User: The target is a hemerythrin-like metal-binding protein from Bacillota.

Target sequence: MIWKKEYEIGVELVDKQHQELFKRLGNFIQTVRSDQEKSKKKAEIEKTLNFMGEYVVTHFDAEEALQKKYDYPDYDEHHKIHEDFKAEVAEFQAEYQANKYDDDFVMEFSGRLLTWLINHVASTDQSIGDYINSIEKKEEENN

Starting minibinder sequence: MSKREHERLVRTLEQIFIRILIALNKAKISDKEFDSYVDEASDIFEEGDLKELRELKRRVKKL

The two are predicted to dock like this:
């Protein structure tokens, strides 16, 4: 769902992880839309949300390690964006488990996740790809 | 456009996108139709086209 070739930043590891993120988010949204018995549906929503949330951490760690490897100049700003998003997802997970949200709010949160991910991948992370590719091009020309 | 104005536009687009998603879910359309509308909304969101996203919202609310 929603992944597009135009979202590629040109770094194979990151592009594969972005595809996995969109896949897990798509699975979460399909679970929210599913016609299941109430308690079973809640358990599946928690499972798919946790599965996505764990991968968010894995992906952000890998992306930040790449930024450090190449001395990405906007690392601190990018790290803060990642930390804020992880905190938002963790808060939603805890409050959903505590039965604090109705169905409309869960779909609202799904939309928040989608727009965040599209904007992050299609705009913010493109700068990382551009930076890394510029360094690699310079190395090719100097060799 | 200033960085502050761009951030405000993105937040506005996000709010409209969320309303589209909620409306699509309430419309009881197939998963294939849902995905198609979400793909359209995502394209418009990425382009930053406020007018087109509002127009899509109006179309979706009629489903």
């Amino acid at each position: 769902m929603i992944w597009k070739k135009e979202y590629e930043i040109g770094v194979e590891l990151v592009d594969k992880q972005h595809q996995e993120l969109f896949k897990r988010l798509g699975n979460f949204i399909q679970t929210v839309r599913s016609d299941q018995e109430k308690s079973k549906k809640k358990a599946e929503i928690e499972k798919t949300l946790n599965f996505m949330g764990e991968y968010v951490v894995t992906h952000f760690d890998a992306e930040e390690a790449l930024q450090k490897k190449y001395d990405y100049p906007d690392y601190d700003e990018h790290h803060k964006i990642h930390e804020d998003f992880k905190a938002e997802v963790a808060e939603f997970q805890a409050e959903y488990q505590a039965n604090k949200y109705d169905d409309d709010f869960v779909m609202e949160f799904s939309g928040r996740l989608l727009t965040w991910l599209i904007n992050h991948v299609a705009s913010t992370d493109q700068s990382i790809g551009d930076y890394i590719n510029s360094i690699e091009k310079k190395e090719e020309e100097n060799n | 456009m200033s960085k502050r104005e761009h951030e405000r536009l993105v937040r506005t687009l996000e709010q409209i996108f969320i309303r589209i998603l909620i409306a699509l879910n309430k419309a009881k359309i197939s998963d294939k139709e849902f995905d198609s509308y979400v793909d359209e909304a995502s394209d418009i969101f990425e382009e930053g086209d406020l007018k087109e996203l509002r127009e899509l919202k109006r179309r979706v609310k009629k489903l």

All structures and binding effects discussed here are predicted, not measured.

What does D31N+F45E do to the binder?

Model: This candidate is predicted to bind far worse than the starting design, which remains the template. On binder helix 2, N31 trades a salt bridge with target R33 for a hydrogen bond and contact with Q30. F45 lies against target T115 and I118, whereas E45 only grazes T115. Losing an ion pair and placing a charge near a nonpolar patch could both contribute.

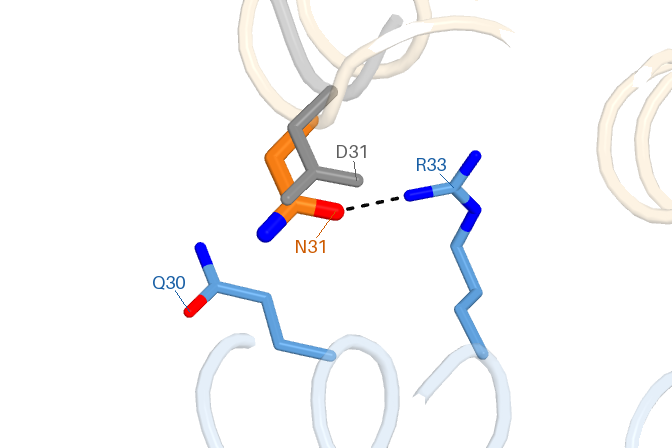
D31N beside target Q30 and R33, with the old side chain gray, the new one orange and target residues blue. Here and below, any dashes link polar atoms that lie close in one sampled model; the text follows the consensus of the predictions, so the two can differ.

User: What about I22L+E46M?

Model: The modelled interface improves, and this becomes the template. On helix 2, E46 touches only target A122, while M46 also reaches E6, Y7 and I118, a partly nonpolar patch that plausibly suits flexible methionine. On helix 1, position 22 moves from target E108 to D104 and M107. Either substitution could supply the gain.

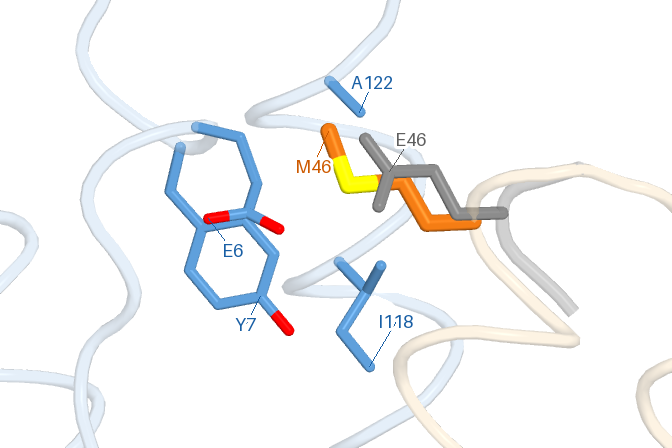
E46M with target E6, Y7, I118 and A122.

User: How does L21I+F45W fare?

Model: It scores far below the template. Position 21 on helix 1 leaves target M107 for G111 and L114, while W45 keeps target I118 and N119 but loses T115. Binder E14 also loses its salt bridge to target R112 and hydrogen bond to T115. Altered branching and a larger ring may change how the helices sit.

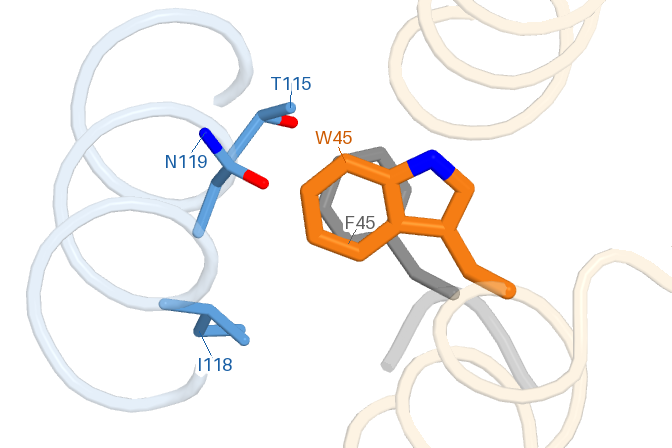
F45W with target T115, I118 and N119.

User: And D35E+S36G?

Model: Predicted binding is about the same, so the template stays. Neither helix 2 position has a steady target contact beforehand. Afterward, the longer E35 just brushes target M1 and G36 still makes none, which fits the neutral result.

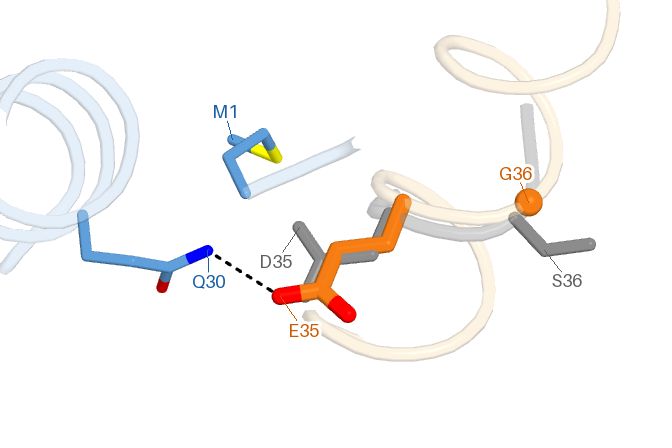
D35E+S36G with target M1 and Q30.

User: What happens with F34Y+F45Y?

Model: The calculation strongly disfavors it. Each helix 2 ring gains a hydroxyl. Y34 still rests on target I29 and R33, and Y45 keeps target T115 and I118 but loses N119. Binder N25 loses its hydrogen bond to target R33. These modest changes hardly explain so large a drop, though burying an unpaired hydroxyl can be costly.

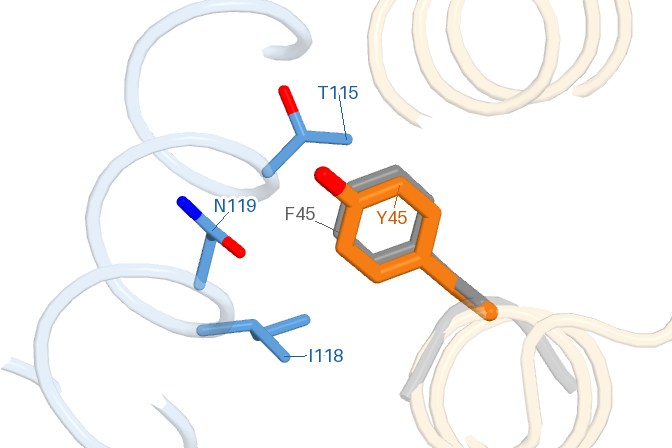
F45Y with target T115, I118 and N119.

User: What does N25I+S42L give?

Model: The modelled interface deteriorates sharply. On helix 1, I25 packs against target I29, R33 and M107 but cannot make asparagine's hydrogen bond to R33. On helix 2, L42 settles on target I118, where serine only skims the surface. Binder E14 loses its links to target R112 and T115, though it gains one to N119. The added packing apparently fails to offset the disturbed polar contacts.

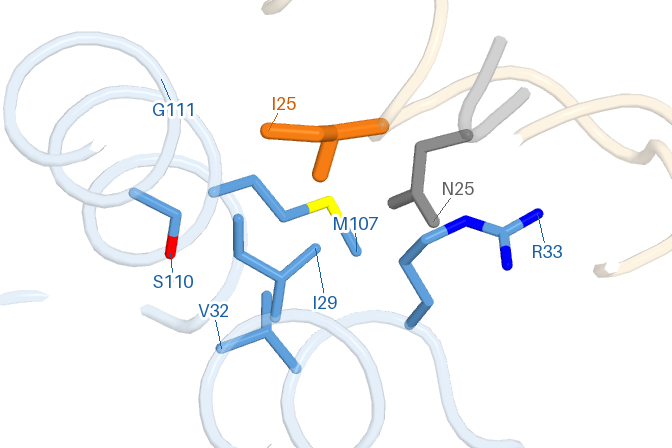
N25I with target I29, R33, M107 and their neighbors.

User: How about S30Y+F34Y?

Model: This candidate is predicted to bind worse. In the binder's loop, Y30 leans on target R33 more fully than serine does, but Y34 loses target I29, and binder F17 loses target L114. F34Y now appears in two losing candidates, which casts suspicion on it without isolating it.

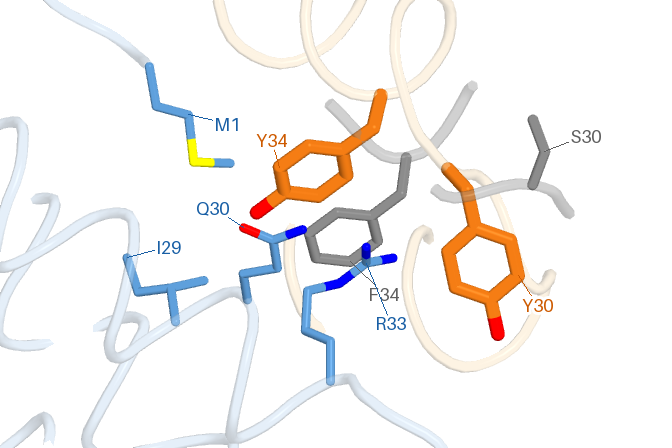
S30Y+F34Y with target M1, I29, Q30 and R33.

User: And D35E+R58K?

Model: It scores level with the template and is not carried forward. E35 gains a hydrogen bond to target Q30, perhaps worth little because water competes for it. Position 58, on helix 3, has no lasting target contact with either side chain.

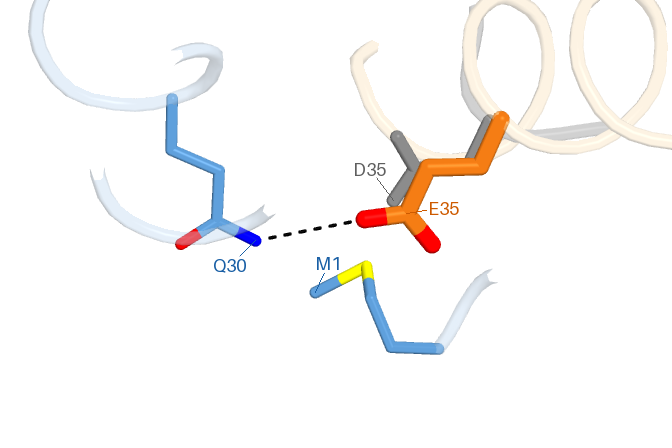
D35E with target M1 and Q30.

User: What is the effect of I20T+D43N?

Model: It is computed to be roughly neutral, leaving the template unchanged. Position 20 on helix 1 stays out of the interface. On helix 2, N43 still touches target K4 but gives up the salt bridge. It also removes a negative charge near target E6, so lost attraction and relieved repulsion may cancel.

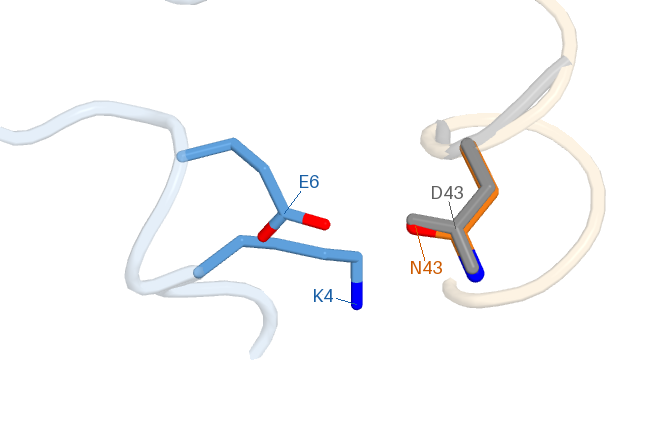
D43N with target K4 and E6.

User: What about F34K+F45R?

Model: It is predicted to bind far worse. No reliable pose emerges, so the new contacts are unknown. In the template, F34 covers target I29 and R33, and F45 covers target T115, I118 and N119. Positive charges probably suit these partly nonpolar sites poorly, especially beside target R33.

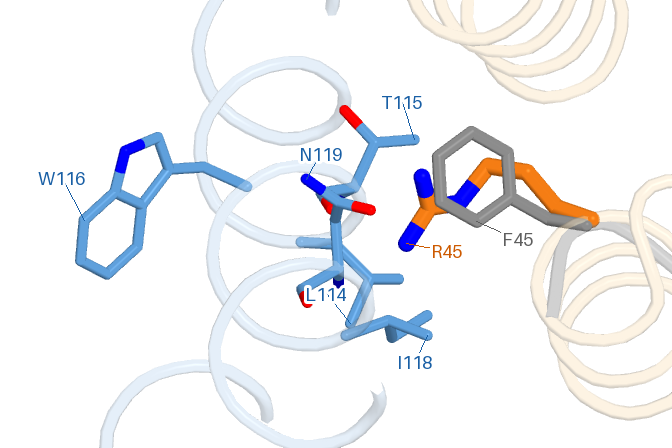
F45R laid onto the template's pose, with target L114, T115, W116, I118 and N119.

User: How does S30E+F45S come out?

Model: The calculation favors it, making it the new template. Neither E30 nor S45 holds a steady target contact, so the ring's packing is gone. Changes appear on helix 1 instead: H6 hydrogen-bonds to target N119, L13 meets target T115, and E14 packs against target R112 while losing its polar links to R112 and T115. A small residue at 45 may let that helix settle differently, although S30E could also contribute.

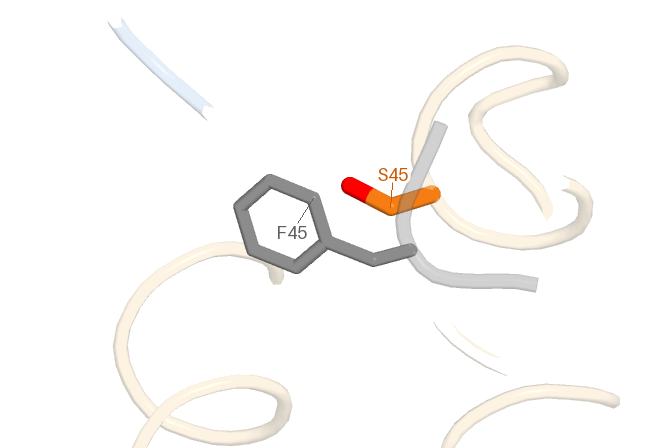
F45S, with the old binder laid onto the new pose and no target residue near enough to draw.

User: What does F17H+L53M do?

Model: It is computed to be highly unfavorable. F17, on helix 1, spans target L114, T115 and I118, whereas H17 keeps only T115. The pose shifts, and the new contacts of binder H6, L13 and E14 disappear. Position 53 on helix 3 stays off the target, so the likelier cause is the smaller, more polar ring facing a hydrophobic patch.

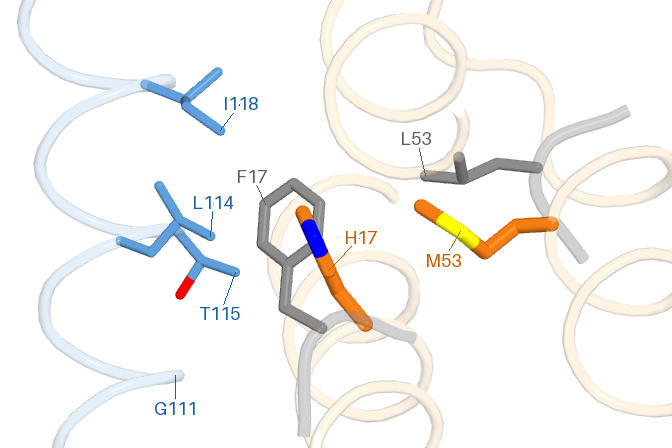
F17H+L53M with target G111, L114, T115 and I118.

User: And F17H+D35E?

Model: This candidate also scores far below the template. H17 again loses target L114 and I118, and binder L21 loses target I29 and S110. E35 gains contact with target M1 and a hydrogen bond to Q30. Since earlier candidates containing D35E are neutral, the evidence points to F17H.

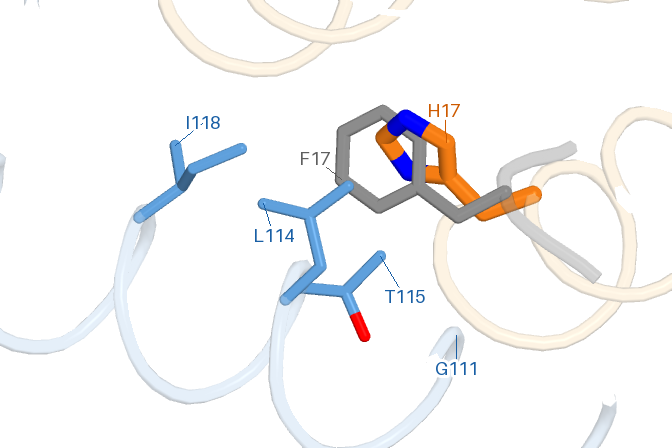
F17H with target G111, L114, T115 and I118.

User: What about F17H+S45F?

Model: The modelled interface deteriorates greatly. H17 hydrogen-bonds to target T115 but no longer covers L114 or I118. The restored F45 reaches target I118 and N119, and the pose shifts. Neither addition seems able to replace phenylalanine at 17.

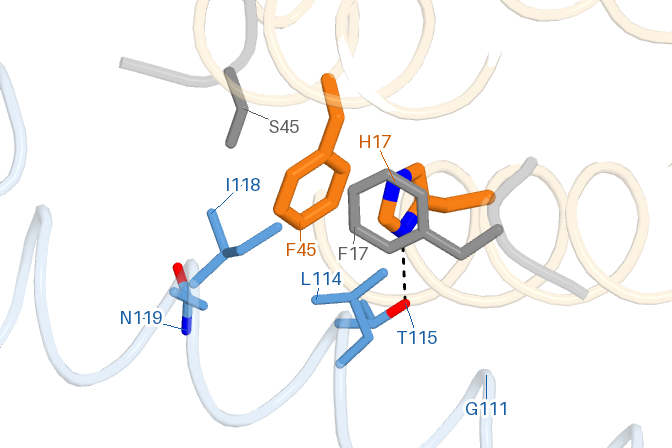
F17H+S45F with target G111, L114, T115, I118 and N119.

User: How does S45F+R58D compare?

Model: It is predicted to bind worse than the template. F45 regains target T115 and I118, and binder E14 recovers its polar links, but binder H6 and L13 lose target N119 and T115, respectively. D58 makes no steady contact. This supports a preference for serine over phenylalanine at 45, though the charge reversal at 58 might act indirectly.

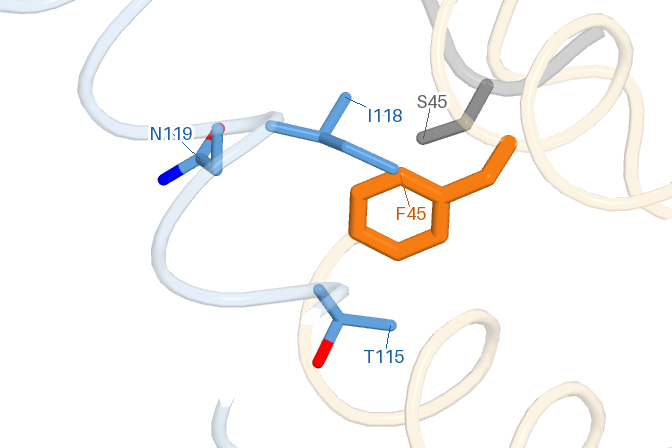
S45F, with the old binder laid onto the new pose, beside target T115, I118 and N119.

User: What happens with L24Y+S42Y?

Model: The pair is disfavored by the calculation. On helix 1, Y24 keeps target R33 and adds I29 and a hydrogen bond to Q30. Y42 swaps serine's hydrogen bond with target Y7 for one to the E6 backbone and reaches I118 and A122. However, binder D31 loses its salt bridge to target R33, and binder D39 and D43 each lose a link to target K4. The bulky rings may displace these polar partners.

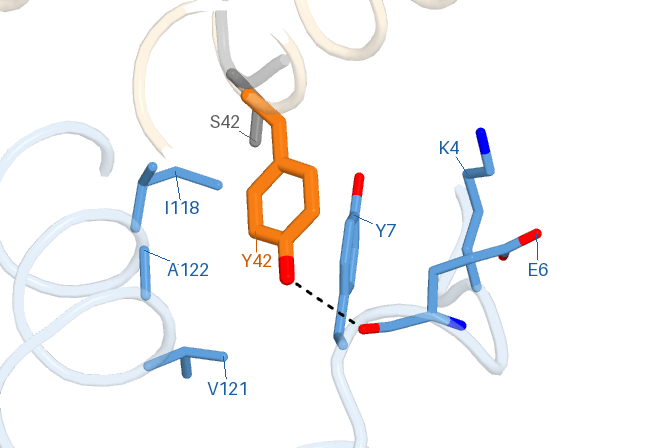
S42Y with target K4, E6, Y7, I118, V121 and A122.

User: And F34Y+D39E?

Model: It scores far below the template. F34 only lightly touches target I2 and L114 here, while Y34 lies against I29 and R33. On helix 2, D39 holds target K4 through a salt bridge and a backbone hydrogen bond, but E39 merely grazes M1, W3 and K4. The pose shifts too. Glutamate's extra length may spoil the geometry, but F34Y is also suspect.

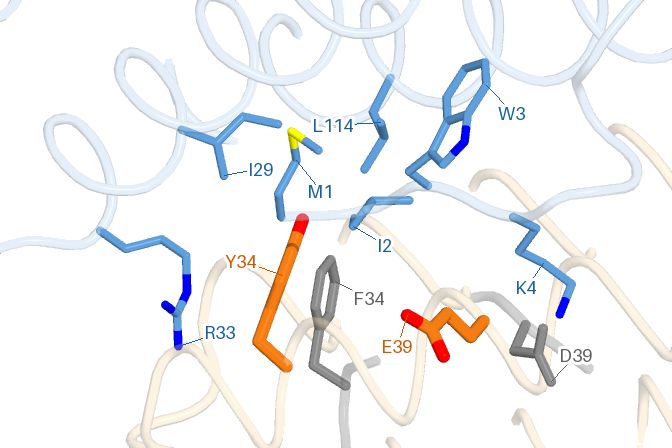
F34Y+D39E with target M1, I2, W3, K4, I29, R33 and L114.

User: Which design is best overall, and what does this target want?

Model: The best carries I22L+S30E+F45S+E46M and is predicted to bind far better than the start, with a confidently modelled interface.

Final sequence: MSKREHERLVRTLEQIFIRILLALNKAKIEDKEFDSYVDEASDISMEGDLKELRELKRRVKKL

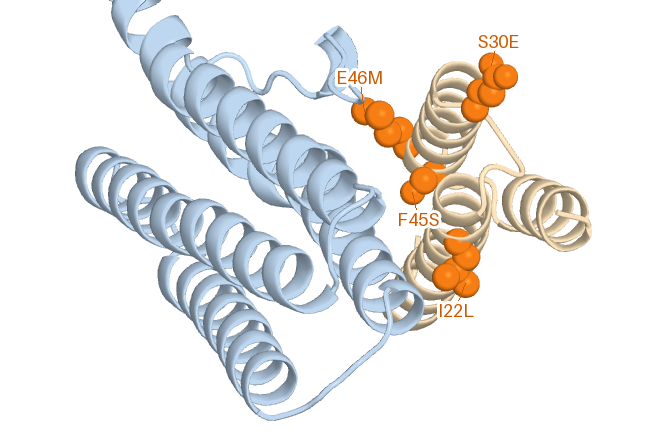
The final complex, with the target pale blue, the binder pale orange and side chains that differ from the start as orange spheres.

The predictions favor a hydrophobic face on binder helix 1: F17 on target L114, T115 and I118, I18 on target E108 and G111, and L21 on target I29, M107 and S110. F17 has the strongest support, since every candidate with histidine there falls sharply. On helix 2, they favor flexible M46 against target E6, Y7 and A122, next to a small S45, although each arrives with a second substitution.

Around this core, they favor complementary charges: binder K26 with target D104, D31 with target R33, and D39 and D43 with target K4, though the charge at 43 appears dispensable. Compact polar residues remain at 25 and 42, with S42 hydrogen-bonding to target Y7.

Judging from paired substitutions, the predictions disfavor tyrosine or lysine at binder position 34, bulk at 42, and charged residues or larger rings at 45. Extra contacts are no guarantee of better predicted binding, particularly when existing ones are lost in exchange.